# Side-chain replacements in a minibinder against a Serratia FaeA/PapI family regulator

The target was a FaeA/PapI family transcriptional regulator from Serratia.

Target sequence: MTYFNQEQNHQLNTVRVALRALCLRECEQGVLPPQTRWPSTRDVAKCCDISIYIARYYLIKLVERKKAYVAPCSVKNSLRWCSAEFIISVEEHPYRRKINVPEASH

Starting binder sequence: SNLDELKFRLQVVREMRRRNSIDMSQEEFQDGVKDVVEIGRKFGASEEDLEKVRKLRSATTLEEKKEAFEVMEEFLEKVVRAQ

Here is the predicted structure of the unmutated complex.
């Protein structure tokens, strides 16, 4: 990996962490919020102090790497994103979190 | 390095173009044009070329935005070659 790729990977990880943090703020006790409340591209851009154009670039790369999901329809002309950690975690361990209780100890 | 920043922005334009940025909002699109103008100016693009890119902000239809990304890619390629 070149220095150029190292810088991109660092920024990609910053966006991934920001998206996760924004998703956590919308969750109560590990319950995934409805797609209309998923972070927008603008929310991520503000969190990372980057343009919405660059935030979109990185969010798409996260989706390609299966680290994020994008809602199938935009809300108020903005795409909505969710960290894959919420989807994967809920799917993998529903029974470990006190049978019939959403992922609360995440 | 400075040159890595320029090459990154060309990569962004190329990938936005390949991914068919059809669902890009007007705000996101105009932010992209601004980004390209800013990097072009930083790396010494002529005012004539900068103005051609700046005018792309008026694109509103899908086809106009696709054409705008073609122009922005060619512009950044020219800026890279001039380094």
């Amino acid at each position: 990996m070149t220095y150029f790729n190292q810088e991109q990977n660092h920024q990609l990880n910053t966006v991934r962490v920001a998206l996760r943090a924004l998703c956590l703020r919308e969750c109560e006790q590990g319950v995934l919020p409805p797609q209309t409340r998923w972070p927008s591209t603008r929310d991520v851009a503000k969190c990372c102090d980057i343009s919405i154009y660059i935030a979109r670039y990185y969010l798409i790369k996260l989706v390609e790497r299966k680290k994020a999901y994008v809602a199938p329809c935009s809300v108020k002309n903005s795409l909505r994103w969710c960290s894959a950690e919420f989807i994967i975690s809920v799917e993998e361990h529903p029974y470990r979190r006190k049978i019939n209780v959403p992922e609360a100890s995440h | 390095s400075n040159l890595d920043e320029l090459k990154f922005r060309l990569q962004v334009v190329r990938e936005m173009r390949r991914r068919n940025s059809i669902d890009m909002s007007q705000e996101e699109f105009q932010d992209g044009v601004k980004d390209v103008v800013e990097i072009g100016r930083k790396f010494g693009a002529s005012e004539e070329d900068l103005e051609k890119v700046r005018k792309l902000r008026s694109a509103t239809t899908l086809e106009e935005k696709k054409e705008a990304f073609e122009v922005m890619e060619e512009f950044l390629e020219k800026v890279v070659r001039a380094q």

None of these binders was made or assayed; structures and binding effects alike are predictions.

## Glu15 to Gln, Asp35 to Leu

With Glu15 to Gln and Asp35 to Leu, predicted binding was far down from the starting binder, the initial reference. Glu15 had formed a salt bridge with target Lys61, and Asp35 had rested against target Tyr53. Both replacements removed a negative charge, but no reliable complex emerged to show which mattered.

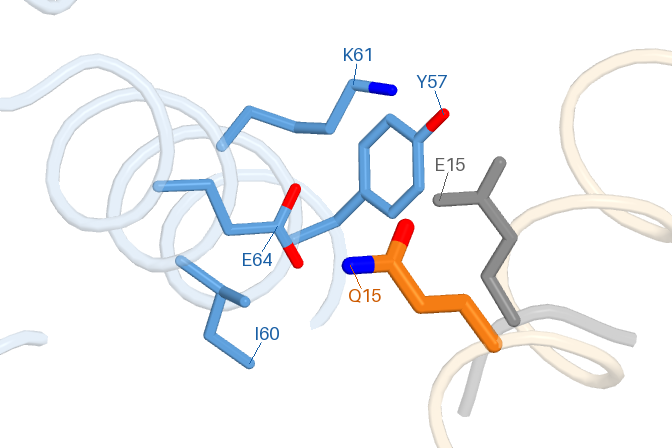
Binder Glu15 to Gln (old side chain gray, new orange) is shown with target Tyr57, Ile60, Lys61 and Glu64 (blue). Only one of the repeated predictions is pictured each time, with dashes for its possible hydrogen bonds; the text follows the consensus of the predictions, so the two can differ.

## Lys7 to Leu, Met16 to Ile, Asn20 to Gly

For this variant, predicted affinity fell. Met16 had spanned target Tyr53, Arg56 and Tyr57, whereas the shorter, branched isoleucine reached only Tyr53. Leu7 settled against target Phe4, but binder Val12 lost target Ile54, so the added packing may not have repaid the losses.

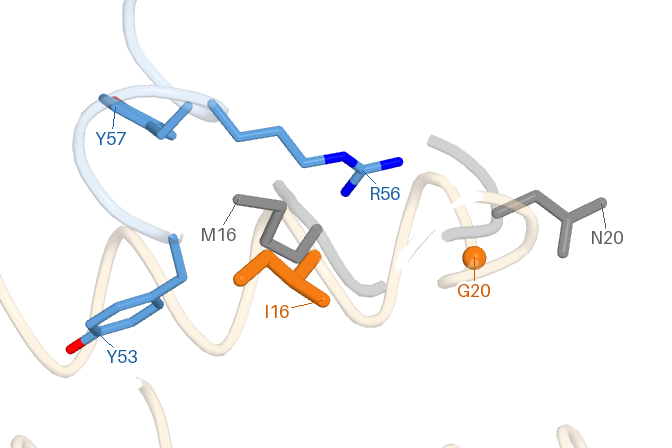
Met16 to Ile and Asn20 to Gly appear with target Tyr53, Arg56 and Tyr57.

## Phe8 to Tyr, Met16 to Trp, Glu28 to Tyr

These replacements greatly weakened modelled binding, leaving the binder's placement uncertain. Phe8 had nestled among target Phe4, Gln8, Tyr57 and Tyr58, and Glu28 had paired with target Arg56. Added bulk or the lost charge could have been responsible.

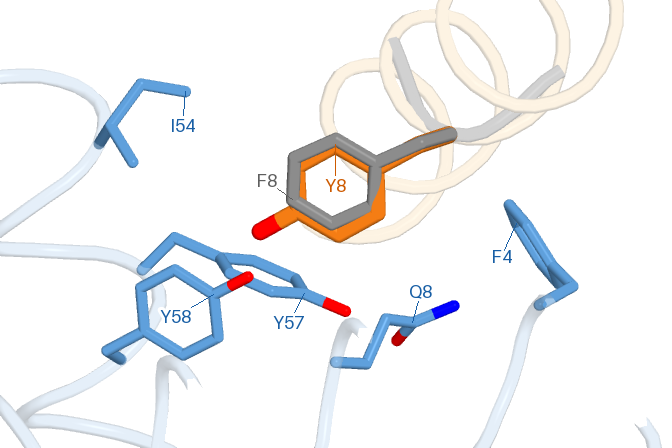
Phe8 to Tyr is overlaid on the reference pose beside target Phe4, Gln8, Tyr57 and Tyr58.

## Asp31 to Glu, Arg57 to Met

Introducing this pair raised predicted affinity, and the design became the reference. Asp31, in helix 2, had hydrogen-bonded to target Ser51 and the backbone of Ile52 and Tyr53; Glu31 merely leaned on Ile52. Binder position 57, in helix 3, made no lasting contact before or after. The contacts did not readily explain the gain, although binder Arg19 no longer lay near the similarly charged target Lys61.

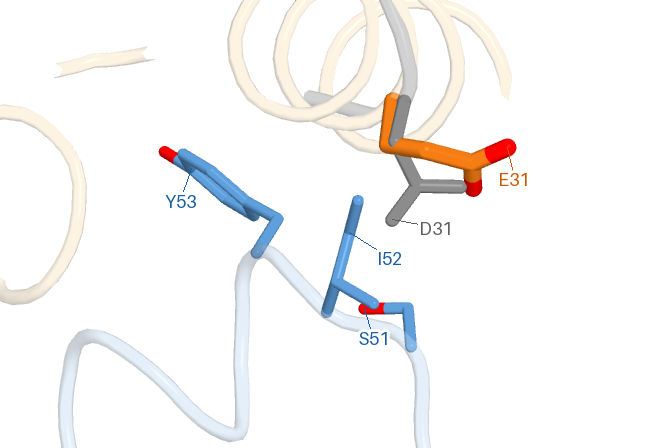
Asp31 to Glu appears with target Ser51, Ile52 and Tyr53.

## Gln11 to Phe, Met16 to Thr

Once these helix 1 replacements were introduced, the computed interaction weakened sharply. Gln11 had hydrogen-bonded to target Tyr57, which the nonpolar phenylalanine only grazed. Thr16 just brushed target Tyr53 and Arg56, where methionine had packed.

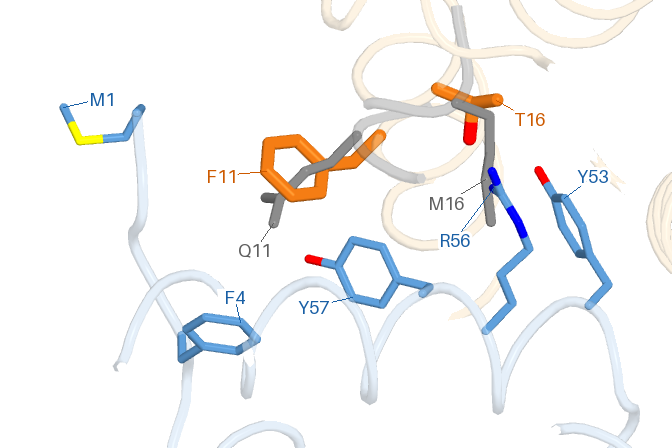
Gln11 to Phe and Met16 to Thr appear with target Met1, Tyr53, Arg56 and Tyr57.

## Phe8 to Pro, Glu15 to Leu, Glu28 to Gln

This combination was predicted to be strongly affinity-reducing and yielded no dependable structure. It removed the ring lying against target Tyr57 and Tyr58, along with the charges paired with target Lys61 and Arg56. Proline may also have distorted helix 1.

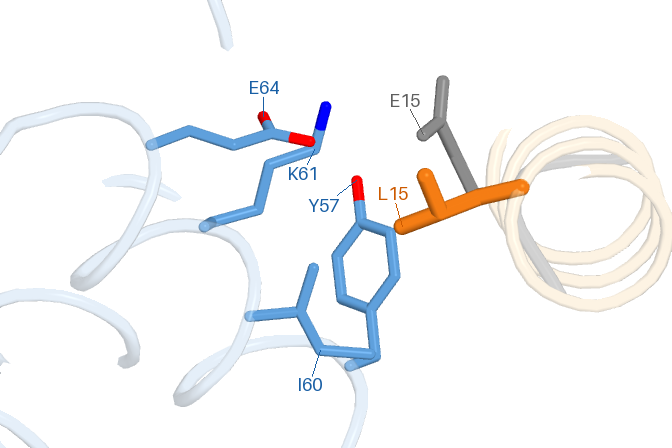
Glu15 to Leu is overlaid on the reference pose beside target Tyr57, Lys61 and Glu64.

## Met16 to Thr, Met24 to His, Lys55 to Arg

Predicted binding for this design was down. The loop residue His24 added a hydrogen bond to target Arg56, but Thr16 kept none of methionine's packing, and binder position 55 stayed out of contact. Binder Arg18 and Arg19 also lost target Glu64 and Ile60, respectively, perhaps outweighing the gains.

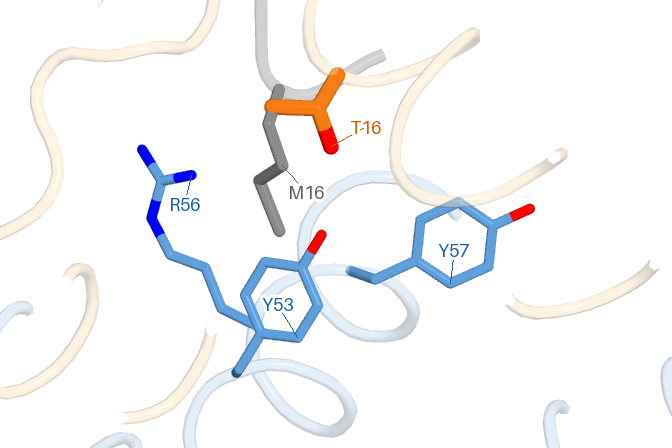
Met16 to Thr appears with target Tyr53, Arg56 and Tyr57.

## Gln11 to Phe, Asp35 to Glu

For this pair, expected affinity fell steeply. Phe11 traded the hydrogen bond to target Tyr57 for packing against Thr2, Tyr3 and Tyr57, while the longer Glu35 hydrogen-bonded to target Ser51. Binder Phe8 lost target Tyr58, suggesting some disturbance along helix 1.

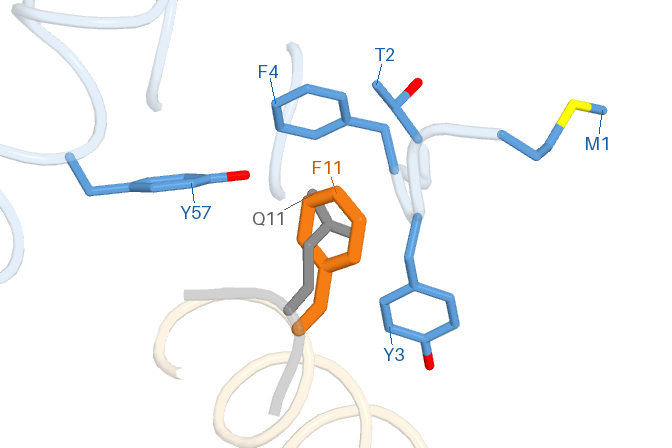
Gln11 to Phe appears with target Thr2, Tyr3, Phe4 and Tyr57.

## Met16 to Thr, Ser21 to Leu, Glu73 to Gln

These replacements improved predicted binding and joined Glu31 and Met57 in the new reference. Thr16 only skimmed target Tyr53 and Arg56, and neither Leu21 in the loop nor Gln73 in helix 4 held a contact. Binder Glu15 gained a hydrogen bond to target Thr2 and no longer sat near the negative target Glu64, which may have helped. Threonine had also appeared in losing designs, so it could not take the credit alone.

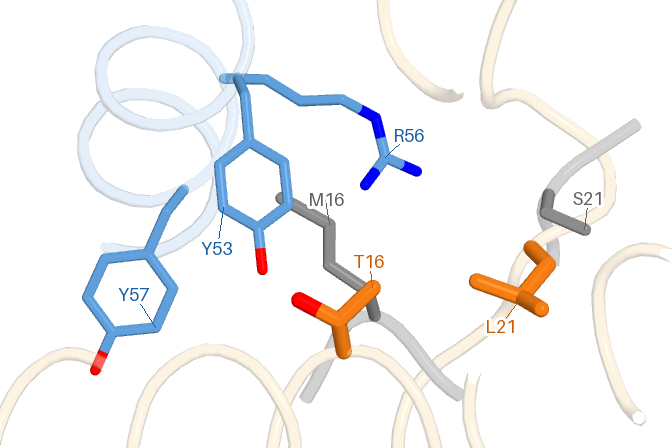
Met16 to Thr and Ser21 to Leu appear with target Tyr53, Arg56 and Tyr57.

## Asp4 to Arg, Gln11 to Phe, Asp35 to Glu

Introducing this set greatly lowered modelled affinity. Arg4, Phe11 and Glu35 reached target Tyr3, Phe4 and Ser51, respectively. These additions apparently could not replace the lost links from binder Gln11 and Phe8 to target Tyr57, and from Glu15 to target Thr2 and Lys61.

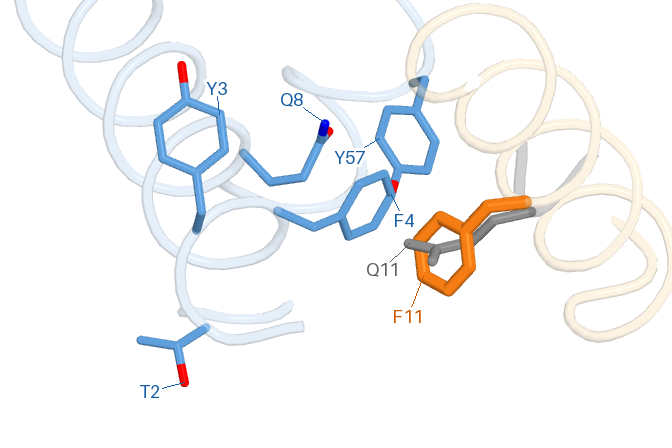
Gln11 to Phe appears with target Tyr3, Phe4, Gln8 and Tyr57.

## Gln11 to Phe, Asp35 to Glu, alongside Thr16

Once this pair entered the newer reference, the predicted interaction weakened sharply. Phe11 scarcely met target Tyr57, glutamine's hydrogen-bond partner, and Glu35 exchanged packing on target Tyr53 for a bond to Ser51. The pair thus fared poorly in both backgrounds, though neither replacement was isolated.

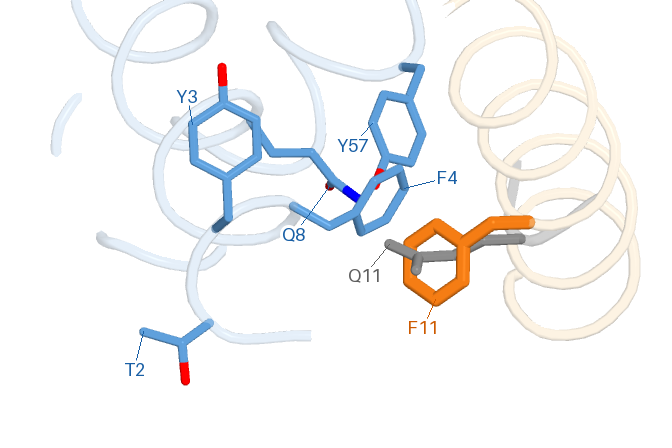
Gln11 to Phe appears with target Thr2, Phe4, Gln8 and Tyr57.

## Phe8 to Met, Gln11 to Phe, Met24 to His

These replacements were computed to be affinity-reducing, and the binder shifted. Met8 retained target Tyr57 and Tyr58 but not Gln8, Phe11 lay against target Tyr57, Ile60 and Lys61, and His24 moved to target Ser74 and Asn77. Binder Glu15 lost its salt bridge, one plausible cost of the rearrangement.

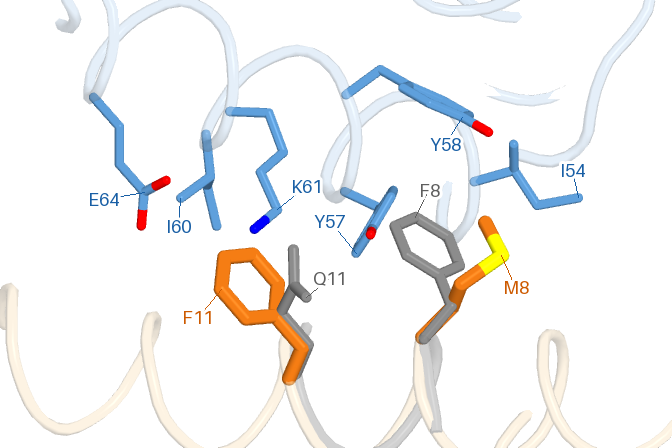
Phe8 to Met and Gln11 to Phe appear near target Tyr57, Tyr58, Ile60 and Lys61, with the old binder overlaid on the new pose.

## Arg19 to Gln, Asn20 to His, Glu28 to Lys

Predicted binding here was far down, with no trustworthy arrangement of the complex. Arg19 had paired with target Glu64, while Asn20 and Glu28 had engaged target Arg56 through a backbone hydrogen bond and a salt bridge. Neutralizing Arg19 and placing lysine opposite arginine probably spoiled this charge matching.

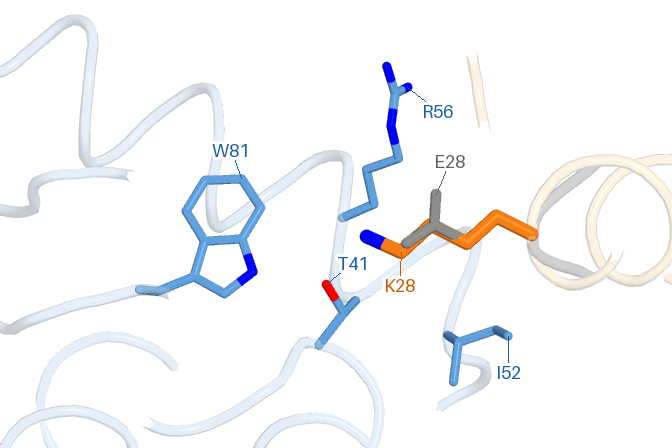
Glu28 to Lys is overlaid on the reference pose beside target Thr41, Ile52 and Arg56.

## Met24 to His, Asp35 to Glu

For this variant, computed affinity fell steeply. Met24 and Asp35 had both touched target Tyr53, so altering them together may have unsettled the packing around that ring. The modelled complex was too uncertain to confirm this.

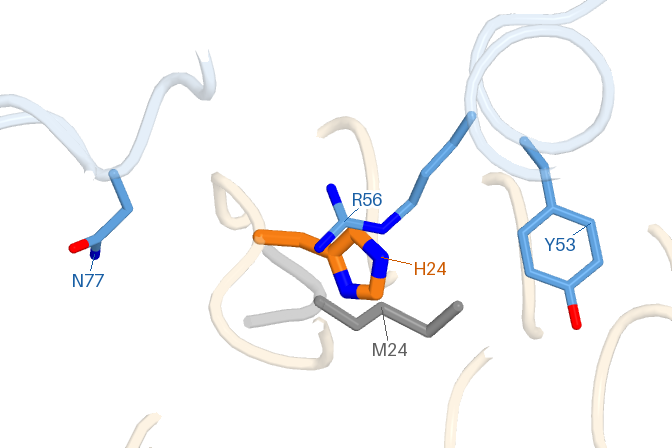
Met24 to His appears with target Tyr53, Arg56 and Asn77.

## Asp4 to Arg, Arg9 to Leu, Met24 to His

These replacements weakened predicted binding. Arg4 grazed target Glu7, Leu9 kept arginine's contact with target Ile54, and His24 preserved methionine's packing while hydrogen-bonding to target Arg56. However, the binder shifted, separating Phe8 from target Tyr57 and Val12 from target Tyr53, which may have mattered more.

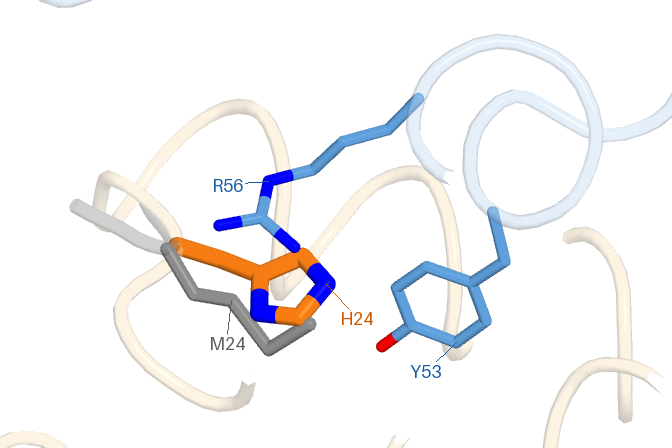
Met24 to His appears with target Tyr53 and Arg56.

## Arg18 to Glu, Glu28 to Asp

This pair was predicted to be strongly affinity-reducing. Asp28 kept the salt bridge to target Arg56 but lost glutamate's hydrogen bond to target Thr41 and its packing against Ile52, suggesting that length mattered as well as charge. Binder position 18 had no persistent contact in either design, though its charge reversal could have contributed.

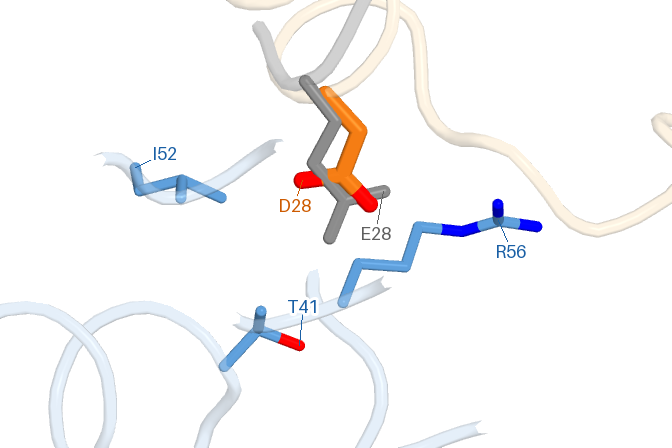
Glu28 to Asp appears with target Thr41, Ile52 and Arg56.

## The resulting design

The best design carried Met16 to Thr, Ser21 to Leu, Asp31 to Glu, Arg57 to Met and Glu73 to Gln. Its predicted binding was far better than the starting binder's, and its interface was modelled with confidence.

Final sequence: SNLDELKFRLQVVRETRRRNLIDMSQEEFQEGVKDVVEIGRKFGASEEDLEKVRKLMSATTLEEKKEAFEVMQEFLEKVVRAQ

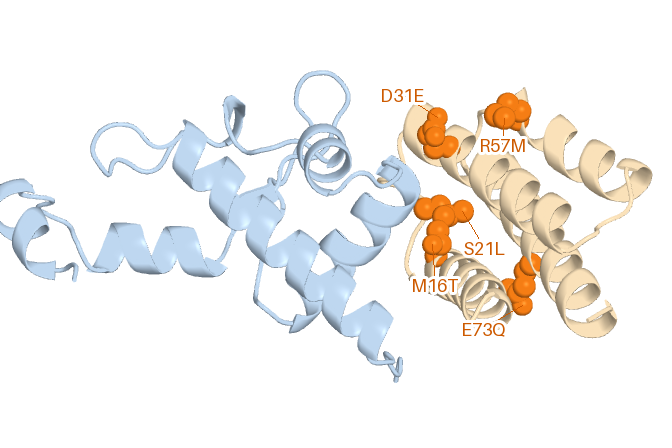
The final complex shows the target in pale blue, the binder in pale orange and the replaced side chains as orange spheres.

## What the predictions favored

On helix 1, the predictions favored nonpolar Phe8 and Val12 against the target patch of Tyr53, Ile54, Tyr57 and Tyr58, with polar Gln11 hydrogen-bonding to Tyr57. Flexible Met24, short Asp35 and aromatic Phe69 also lay against target Tyr53. Around this patch, long charged side chains met their opposites: binder Glu15, Arg19, Glu27 and Glu28 paired with target Lys61, Glu64, Arg42 and Arg56, respectively. Binder position 16 did not require extensive packing, nor position 31 its original hydrogen bonds.

Because replacements always came in groups, preferences at single positions remained inferences. Within that limit, the predictions argued against neutralizing Glu15, changing the charge or length of Glu28, replacing Phe8 or Asp35, and placing phenylalanine at binder position 11 or histidine at 24, even where these offered new contacts.